# Mutating a nanobody against an iron-only hydrogenase system regulator

The target is the iron-only hydrogenase system regulator from Thermotogae, possibly a single domain of it.

Target sequence: MENFYSINIVVGKRSESYDKVNEILHNFSKYIKLRVGYPIEEEDSAVIFILFKGNNDILGSFTGKLGQIKYVKVKSMLIKKEG

Starting nanobody, numbered sequentially along the chain: QVQLQESGGGSVQAGGSLRLSCVASGSISGIKAMDWYRQAPGKQRELVAGIFSSGDTLYGDFVKGRFTISRDNAKNTVYLQMDSLKPEDTAVYYCAAESRKGYYSIELYWGHGTQVTVSS

All structures and binding effects here are predicted by computation, and none was measured experimentally.

## Trial 1: K32Y, D35E, F52N and L58M

In the binder's CDR1, K32 rests against target D57 and D35 forms a salt bridge with target K65. In CDR2, F52 covers target D57, I58 and S61, while L58 lies against target F28. What happens when all four change?

The calculation strongly disfavors the combination, so the starting design remains the current lead. No reliable pose emerges. Losing the aromatic ring or lengthening the salt-bridging acid could each be costly, but their effects cannot be separated.

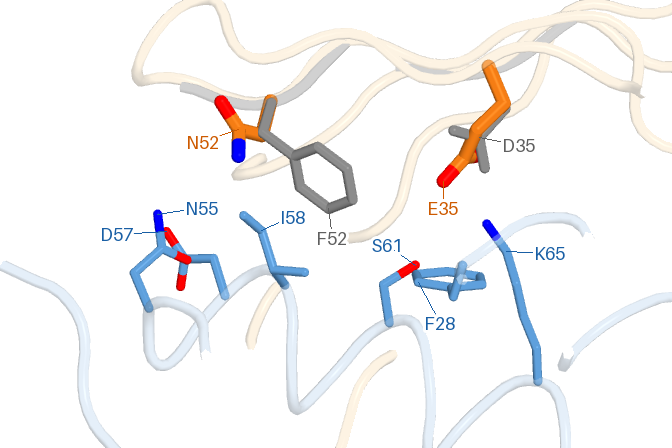
F52N and D35E, laid onto the earlier pose, show old side chains in gray and new ones in orange, with target residues including I58, S61 and K65 in blue. The close-ups each come from a single predicted structure, whose polar contacts are dashed; the description keeps to bonds found in a majority of the models.

## Trial 2: Y59R

Binder Y59, in CDR2, only grazes target N27. Does arginine make a difference?

The calculation is indifferent, and the current lead stays. R59 grazes N27 too. Elsewhere, binder T57 and L58 gain contacts with target Y31, while binder R45 and D56 lose hydrogen bonds to target K20 and Y31, respectively. These changes may offset each other.

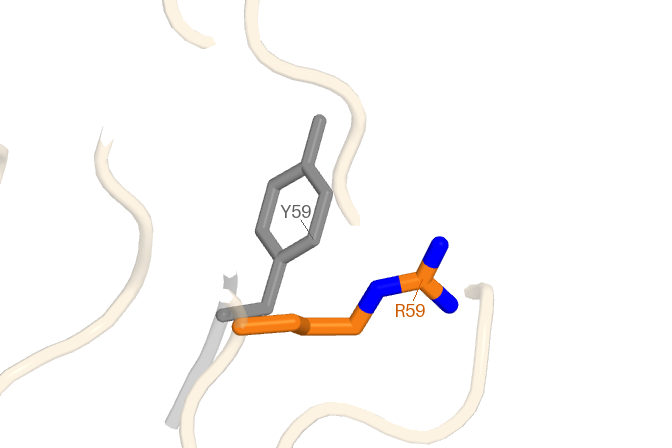
Y59R is shown with no target residue close enough to draw.

## Trial 3: Y103L

Binder Y103, in CDR3, has no lasting contact with the target. How does leucine compare?

It is neither favored nor disfavored, and is not kept. L103 merely brushes target T63, probably too lightly to matter.

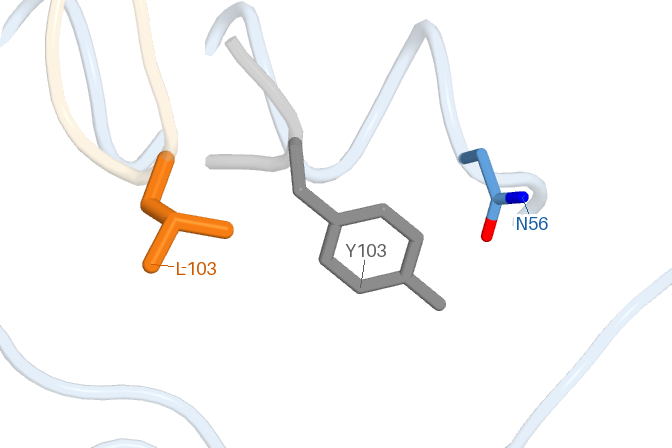
Y103L is shown with target N56.

## Trial 4: S53R

Binder S53, in CDR2, is barely in reach of target D57. What does a long, positive side chain do here?

The calculation favors S53R, and this variant becomes the current lead. R53 still only skims D57, so direct contacts do not explain the gain. Attraction between the opposite charges is a plausible contributor.

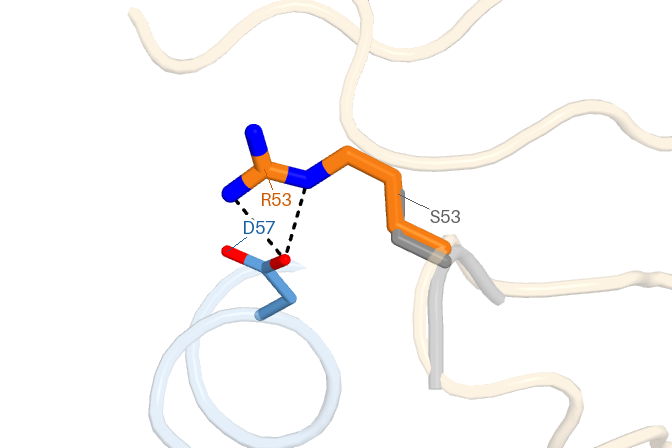
S53R is shown with target D57.

## Trial 5: D56T, T57N, R100Y and Y104W

In the current lead's CDR2, D56 hydrogen-bonds to target Y31 and touches target I58, close to the like charge of target E2. Binder T57 makes a backbone hydrogen bond with target K30. In CDR3, R100 hydrogen-bonds to target N56, while Y104 lies against target K75 and S76 and bonds to the latter's backbone. How does replacing all four fare?

This set is strongly disfavored and is dropped. The pose shifts, with binder T56 hydrogen-bonding to target N55 and D57 and still touching target I58. Binder N57 and Y100 hold no stable contacts, and W104 only grazes target S76. New framework contacts apparently fail to repay these losses.

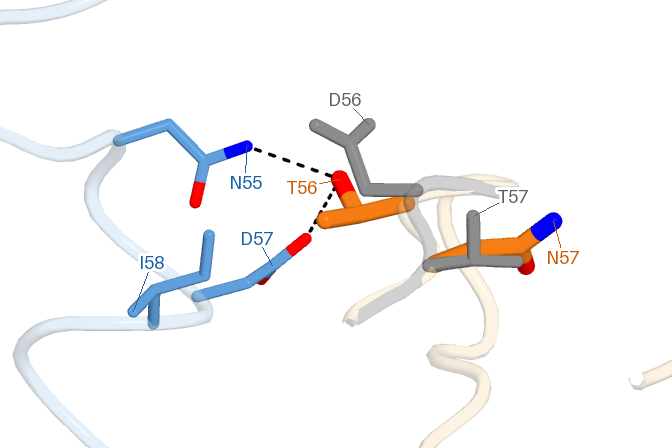
D56T and T57N are shown with target N55, D57 and I58, the old binder laid onto the new pose.

## Trial 6: D35V, R100L and Y104L

Binder D35 pairs with target K65, R100 bonds to target N56, and Y104 meets target K75 and S76. Can aliphatic side chains take their places?

The calculation strongly disfavors them, leaving the current lead unchanged. The complex has no dependable pose. Valine and leucine side chains form neither salt bridges nor hydrogen bonds, a likely problem, though no single mutation can be blamed.

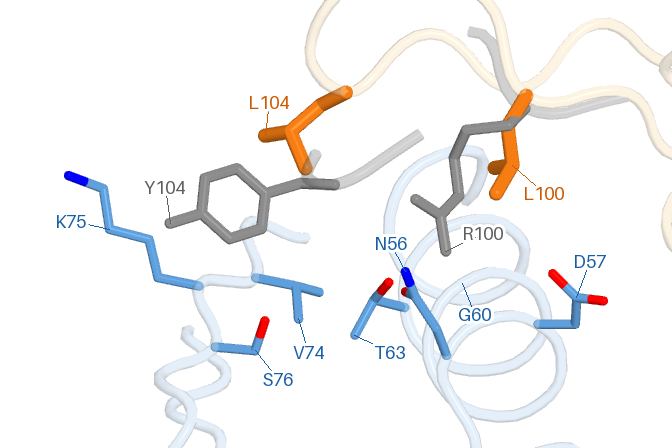
Y104L and R100L, laid onto the earlier pose, are shown with target residues including N56, K75 and S76.

## Trial 7: T57Y, L58N and L108A

Binder T57 has its backbone bond with target K30, L58 sits against target F28, and CDR3's L108 brushes target Q68. What follows from changing them together?

The variant is heavily disfavored and set aside. Its placement on the target is uncertain. Polar asparagine may be a poor partner for the F28 ring, but the other mutations could also contribute.

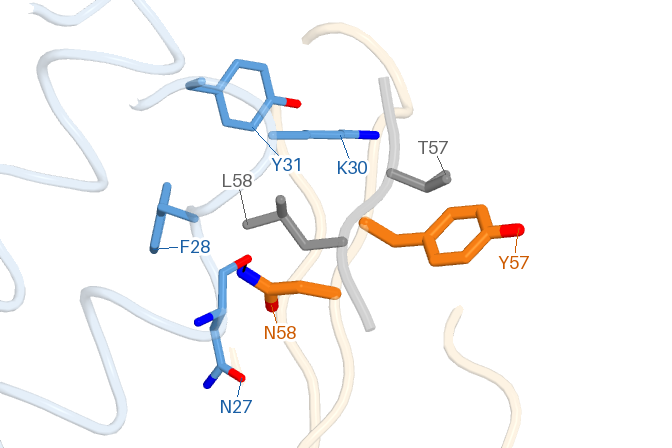
L58N and T57Y are shown with target N27, F28, K30 and Y31.

## Trial 8: F52L

Binder F52 spans target D57, I58 and S61 on a helix. How does another hydrophobic residue, leucine, perform?

On its own, F52L is strongly disfavored, so phenylalanine stays. No convincing pose is found. Hydrophobicity alone seems insufficient, and the ring's size and flat shape probably matter.

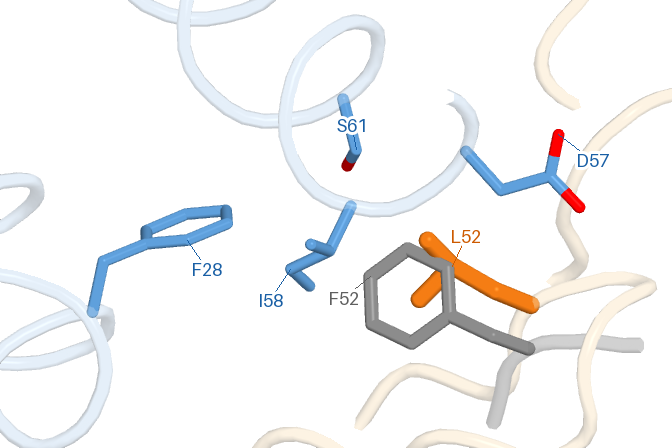
F52L is shown with target F28, D57, I58 and S61.

## Trial 9: K101E

Binder K101, in CDR3, makes no persistent target contact. What does reversing its charge do?

The calculation strongly disfavors the reversal, and lysine is retained. E101 is also out of contact, but binder Y104 slips from target K75 and I106 from target G64, while binder E98 gains packing against target S61. These small changes hardly explain so large an effect. Altered loop shape or longer-range electrostatics may be involved.

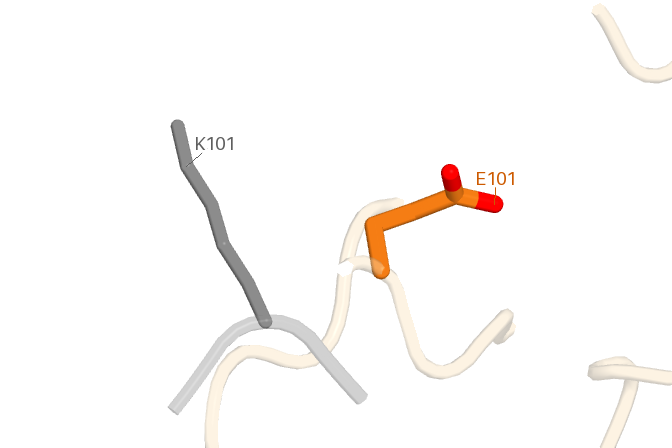
K101E is shown with the old binder laid onto the new pose and no target residue near enough to draw.

## Trial 10: S105K

Binder S105, in CDR3, lightly touches target G64. Does lysine change the picture?

The calculation shows no real preference, and the current lead keeps serine. K105 touches G64 just as lightly, suggesting a peripheral position.

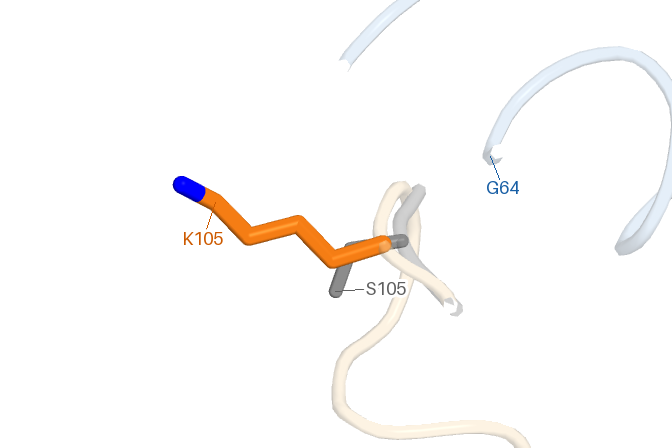
S105K is shown with target G64.

## Trial 11: E98H

Binder E98, in CDR3, hydrogen-bonds to target S61 and forms a salt bridge with target K65. Can histidine stand in?

E98H is sharply disfavored and is not adopted. The model cannot place the binder with confidence. Histidine can hydrogen-bond but lacks a negative charge, so losing the pairing with K65 is a likely cause.

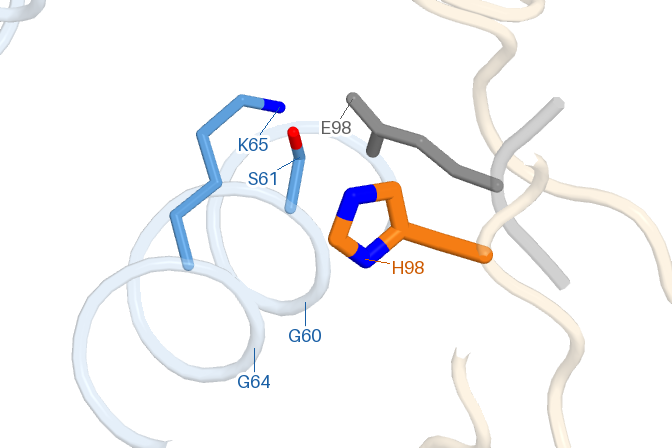
E98H is shown with target G60, S61, G64 and K65.

## Trial 12: R53M, D56Y, L58I and Y104Q

Binder R53 skims target D57, and D56 contacts target Y31 and I58 near target E2. Binder L58 rests on target F28, and Y104 meets target K75 and S76. How are these four replacements received?

Together they are strongly disfavored, and the current lead stands. In a shifted pose, binder Y56 lies against target N55 and I58, and binder I58 trades target F28 for target I58. Binder M53 is out of steady contact, and Q104 just reaches target T63. Losing the charge at 53 or the Y31 hydrogen bond may contribute, but neither is isolated.

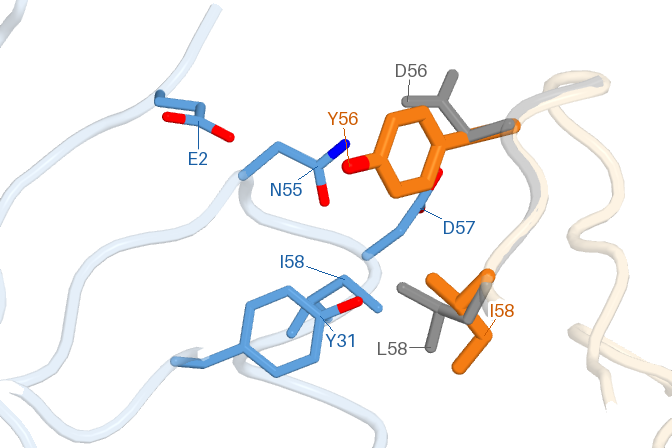
D56Y and L58I are shown with target E2, Y31, N55, D57 and I58, the old binder laid onto the new pose.

## Trial 13: D35Q, F52L and Y103D

Binder D35 bridges to target K65, F52 covers target D57, I58 and S61, and Y103 now grazes target T63. What is the combined effect?

The calculation strongly disfavors this variant, which goes no further. It yields no trustworthy pose. F52L had that effect alone, so little can be learned about the other two mutations.

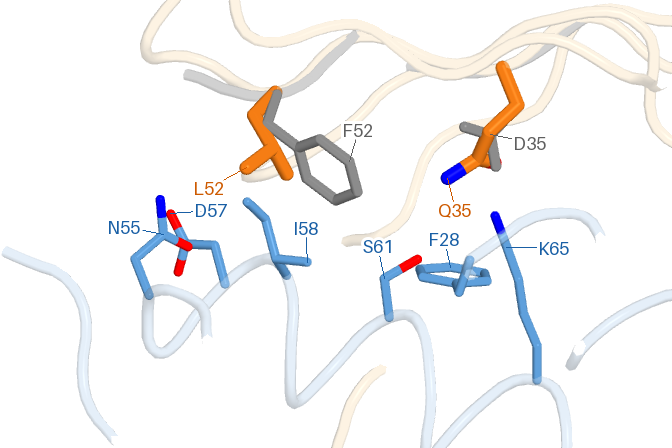
F52L and D35Q, laid onto the earlier pose, are shown with target residues including I58, S61 and K65.

## Trial 14: S99T, Y103K and I106L

In the binder's CDR3, S99 has no stable target contact and Y103 grazes target T63. Binder I106 nestles against target G64 and K65, with a backbone hydrogen bond to target Q68. How does the remodelled loop fare?

It is favored by the calculation, and all three mutations enter the current lead. Binder L106 preserves the isoleucine's contacts, while T99 and K103 make no lasting ones. Binder D61 loses its packing against target H26. The contacts do not account for the gain, and no mutation earns individual credit.

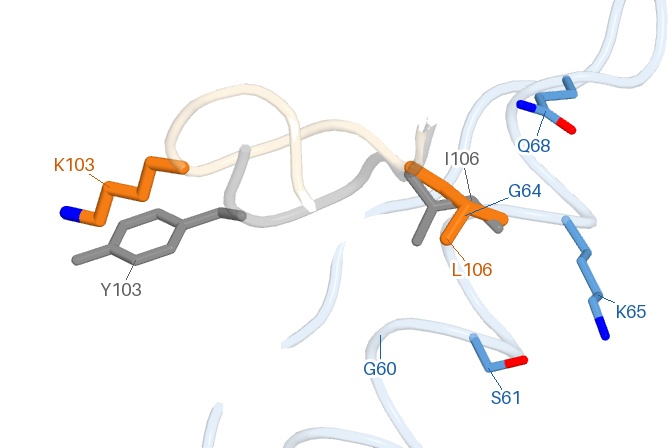
I106L and Y103K are shown with target G60, S61, G64, K65 and Q68.

## Trial 15: F52W, S54R and D56T

Binder F52 lies across target D57, I58 and S61, and S54 brushes target N55. Binder D56 contacts target Y31 and I58 near target E2. What comes of altering these CDR2 positions?

The result is strongly disfavored, and none of the mutations is carried forward. Binder W52 keeps the packing and bonds to target D57's backbone, R54 forms a salt bridge with D57, and T56 bonds to target N55 instead of Y31. However, binder K32 leaves target D57, and R45 loses its backbone bond with target K20. The new local bonds may come at the expense of the overall fit.

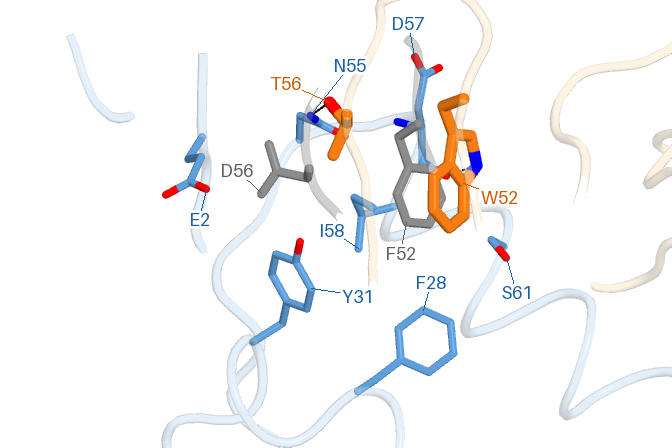
F52W and D56T are shown with target residues including Y31, N55, D57, I58 and S61.

## Trial 16: F52I

Binder F52 contacts target D57, I58 and S61. Does branched isoleucine suit this spot?

The calculation strongly disfavors it, so the current lead retains F52. Binder I52 reaches target D57 and I58 but not S61. Binder S54 and D56 gain hydrogen bonds to target N55, while K32 and R45 lose their contacts. As with leucine, a smaller aliphatic group seems unable to replace the ring.

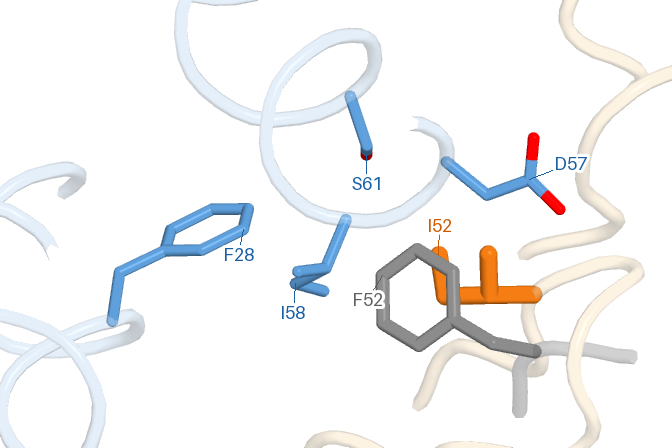
F52I is shown with target F28, D57, I58 and S61.

## Trial 17: F52N, D56S, L58G and L106A

Binder F52 covers target D57, I58 and S61, D56 contacts target Y31 and I58, and L58 meets target F28. Binder L106 lies on target G64 and K65, with a backbone bond to target Q68. What happens when all four shrink?

This combination is heavily disfavored and discarded. No well-defined pose results, probably because so much packing surface disappears at once.

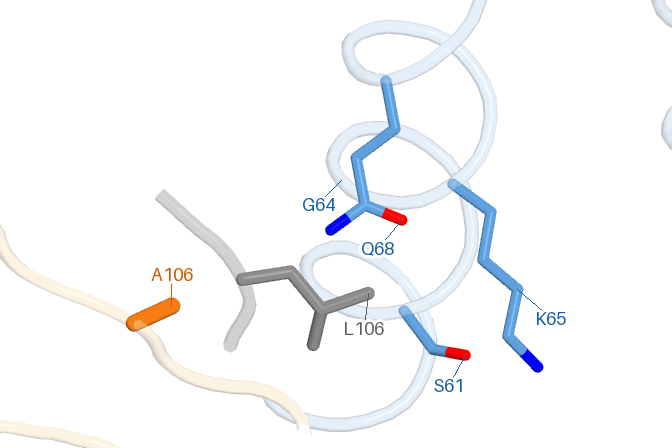
L106A, laid onto the earlier pose, is shown with target S61, G64, K65 and Q68.

## Trial 18: G30S, S54D, L58I and Y104D

In the current lead, G30 in CDR1 and Y104 in CDR3 have no steady target contacts. Binder S54 brushes target N55, and L58 rests on target F28. How does this set compare?

The calculation favors it, and the current lead takes all four mutations. Binder D54 hydrogen-bonds to target N55, and binder I58 touches both target F28 and Y31. Binder S30 and D104 stay out of steady contact. Binder D56 gains a salt bridge with target K30 but leaves target I58, and binder K32 leaves target D57. The new CDR2 contacts plausibly help, though credit cannot be divided. L58I also appeared in the disfavored trial 12, so its companions matter.

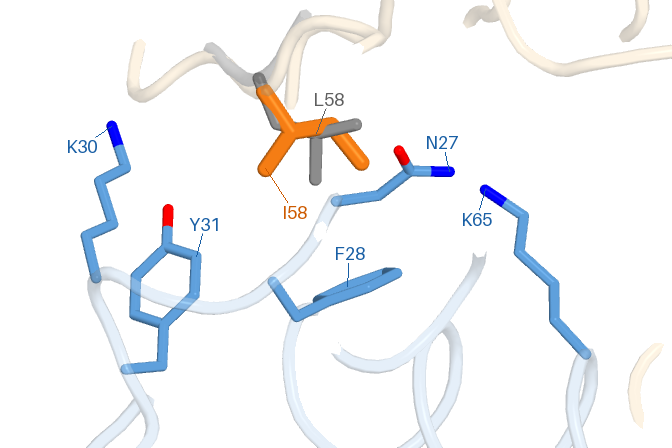
L58I is shown with target N27, F28, K30, Y31 and K65.

## What this target wants from a binder

The best design overall comes from trial 18 and carries G30S, S53R, S54D, L58I, S99T, Y103K, Y104D and I106L. The calculation strongly favors it over the start and models its interface confidently.

Final sequence: QVQLQESGGGSVQAGGSLRLSCVASGSISSIKAMDWYRQAPGKQRELVAGIFRDGDTIYGDFVKGRFTISRDNAKNTVYLQMDSLKPEDTAVYYCAAETRKGKDSLELYWGHGTQVTVSS

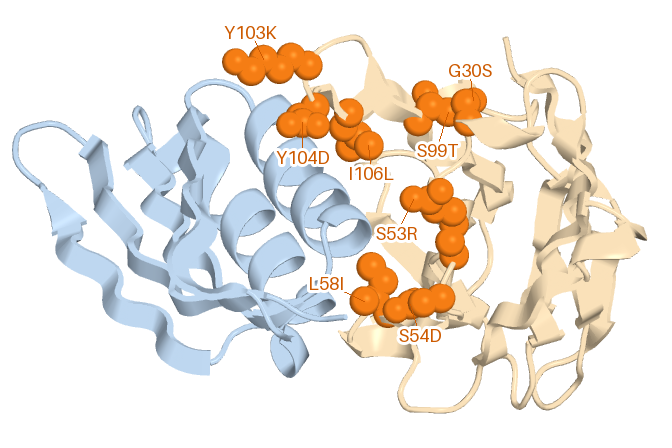
The final complex shows the target in pale blue and the binder in pale orange, with side chains that differ from the start as orange spheres.

The predictions favor phenylalanine at binder 52, across target D57, I58 and S61, and acids at binder 35 and 98, paired with target K65. Single mutations support F52 and E98, whereas D35 changed only in combinations. Arginine is favored at binder 53, where it forms a salt bridge with target D57 in the final model.

Around these, the favored design has aspartates at binder 54, for target N55, and at 56, for target K30 and Y31. Aliphatic side chains at binder 58 and 106 cover target F28 and Y31, and target G64, respectively. Binder R100 rests on target G60, and the framework's R45, L47 and D61 meet target K20, N27 and H26.

The predictions argue against a smaller aliphatic residue at binder 52, histidine at 98, and glutamate at 101, even though that position makes no steady contact. Every combination that replaced binder D56 was also disfavored. The lone substitutions at binder 59, 103 and 105 made little difference to predicted binding.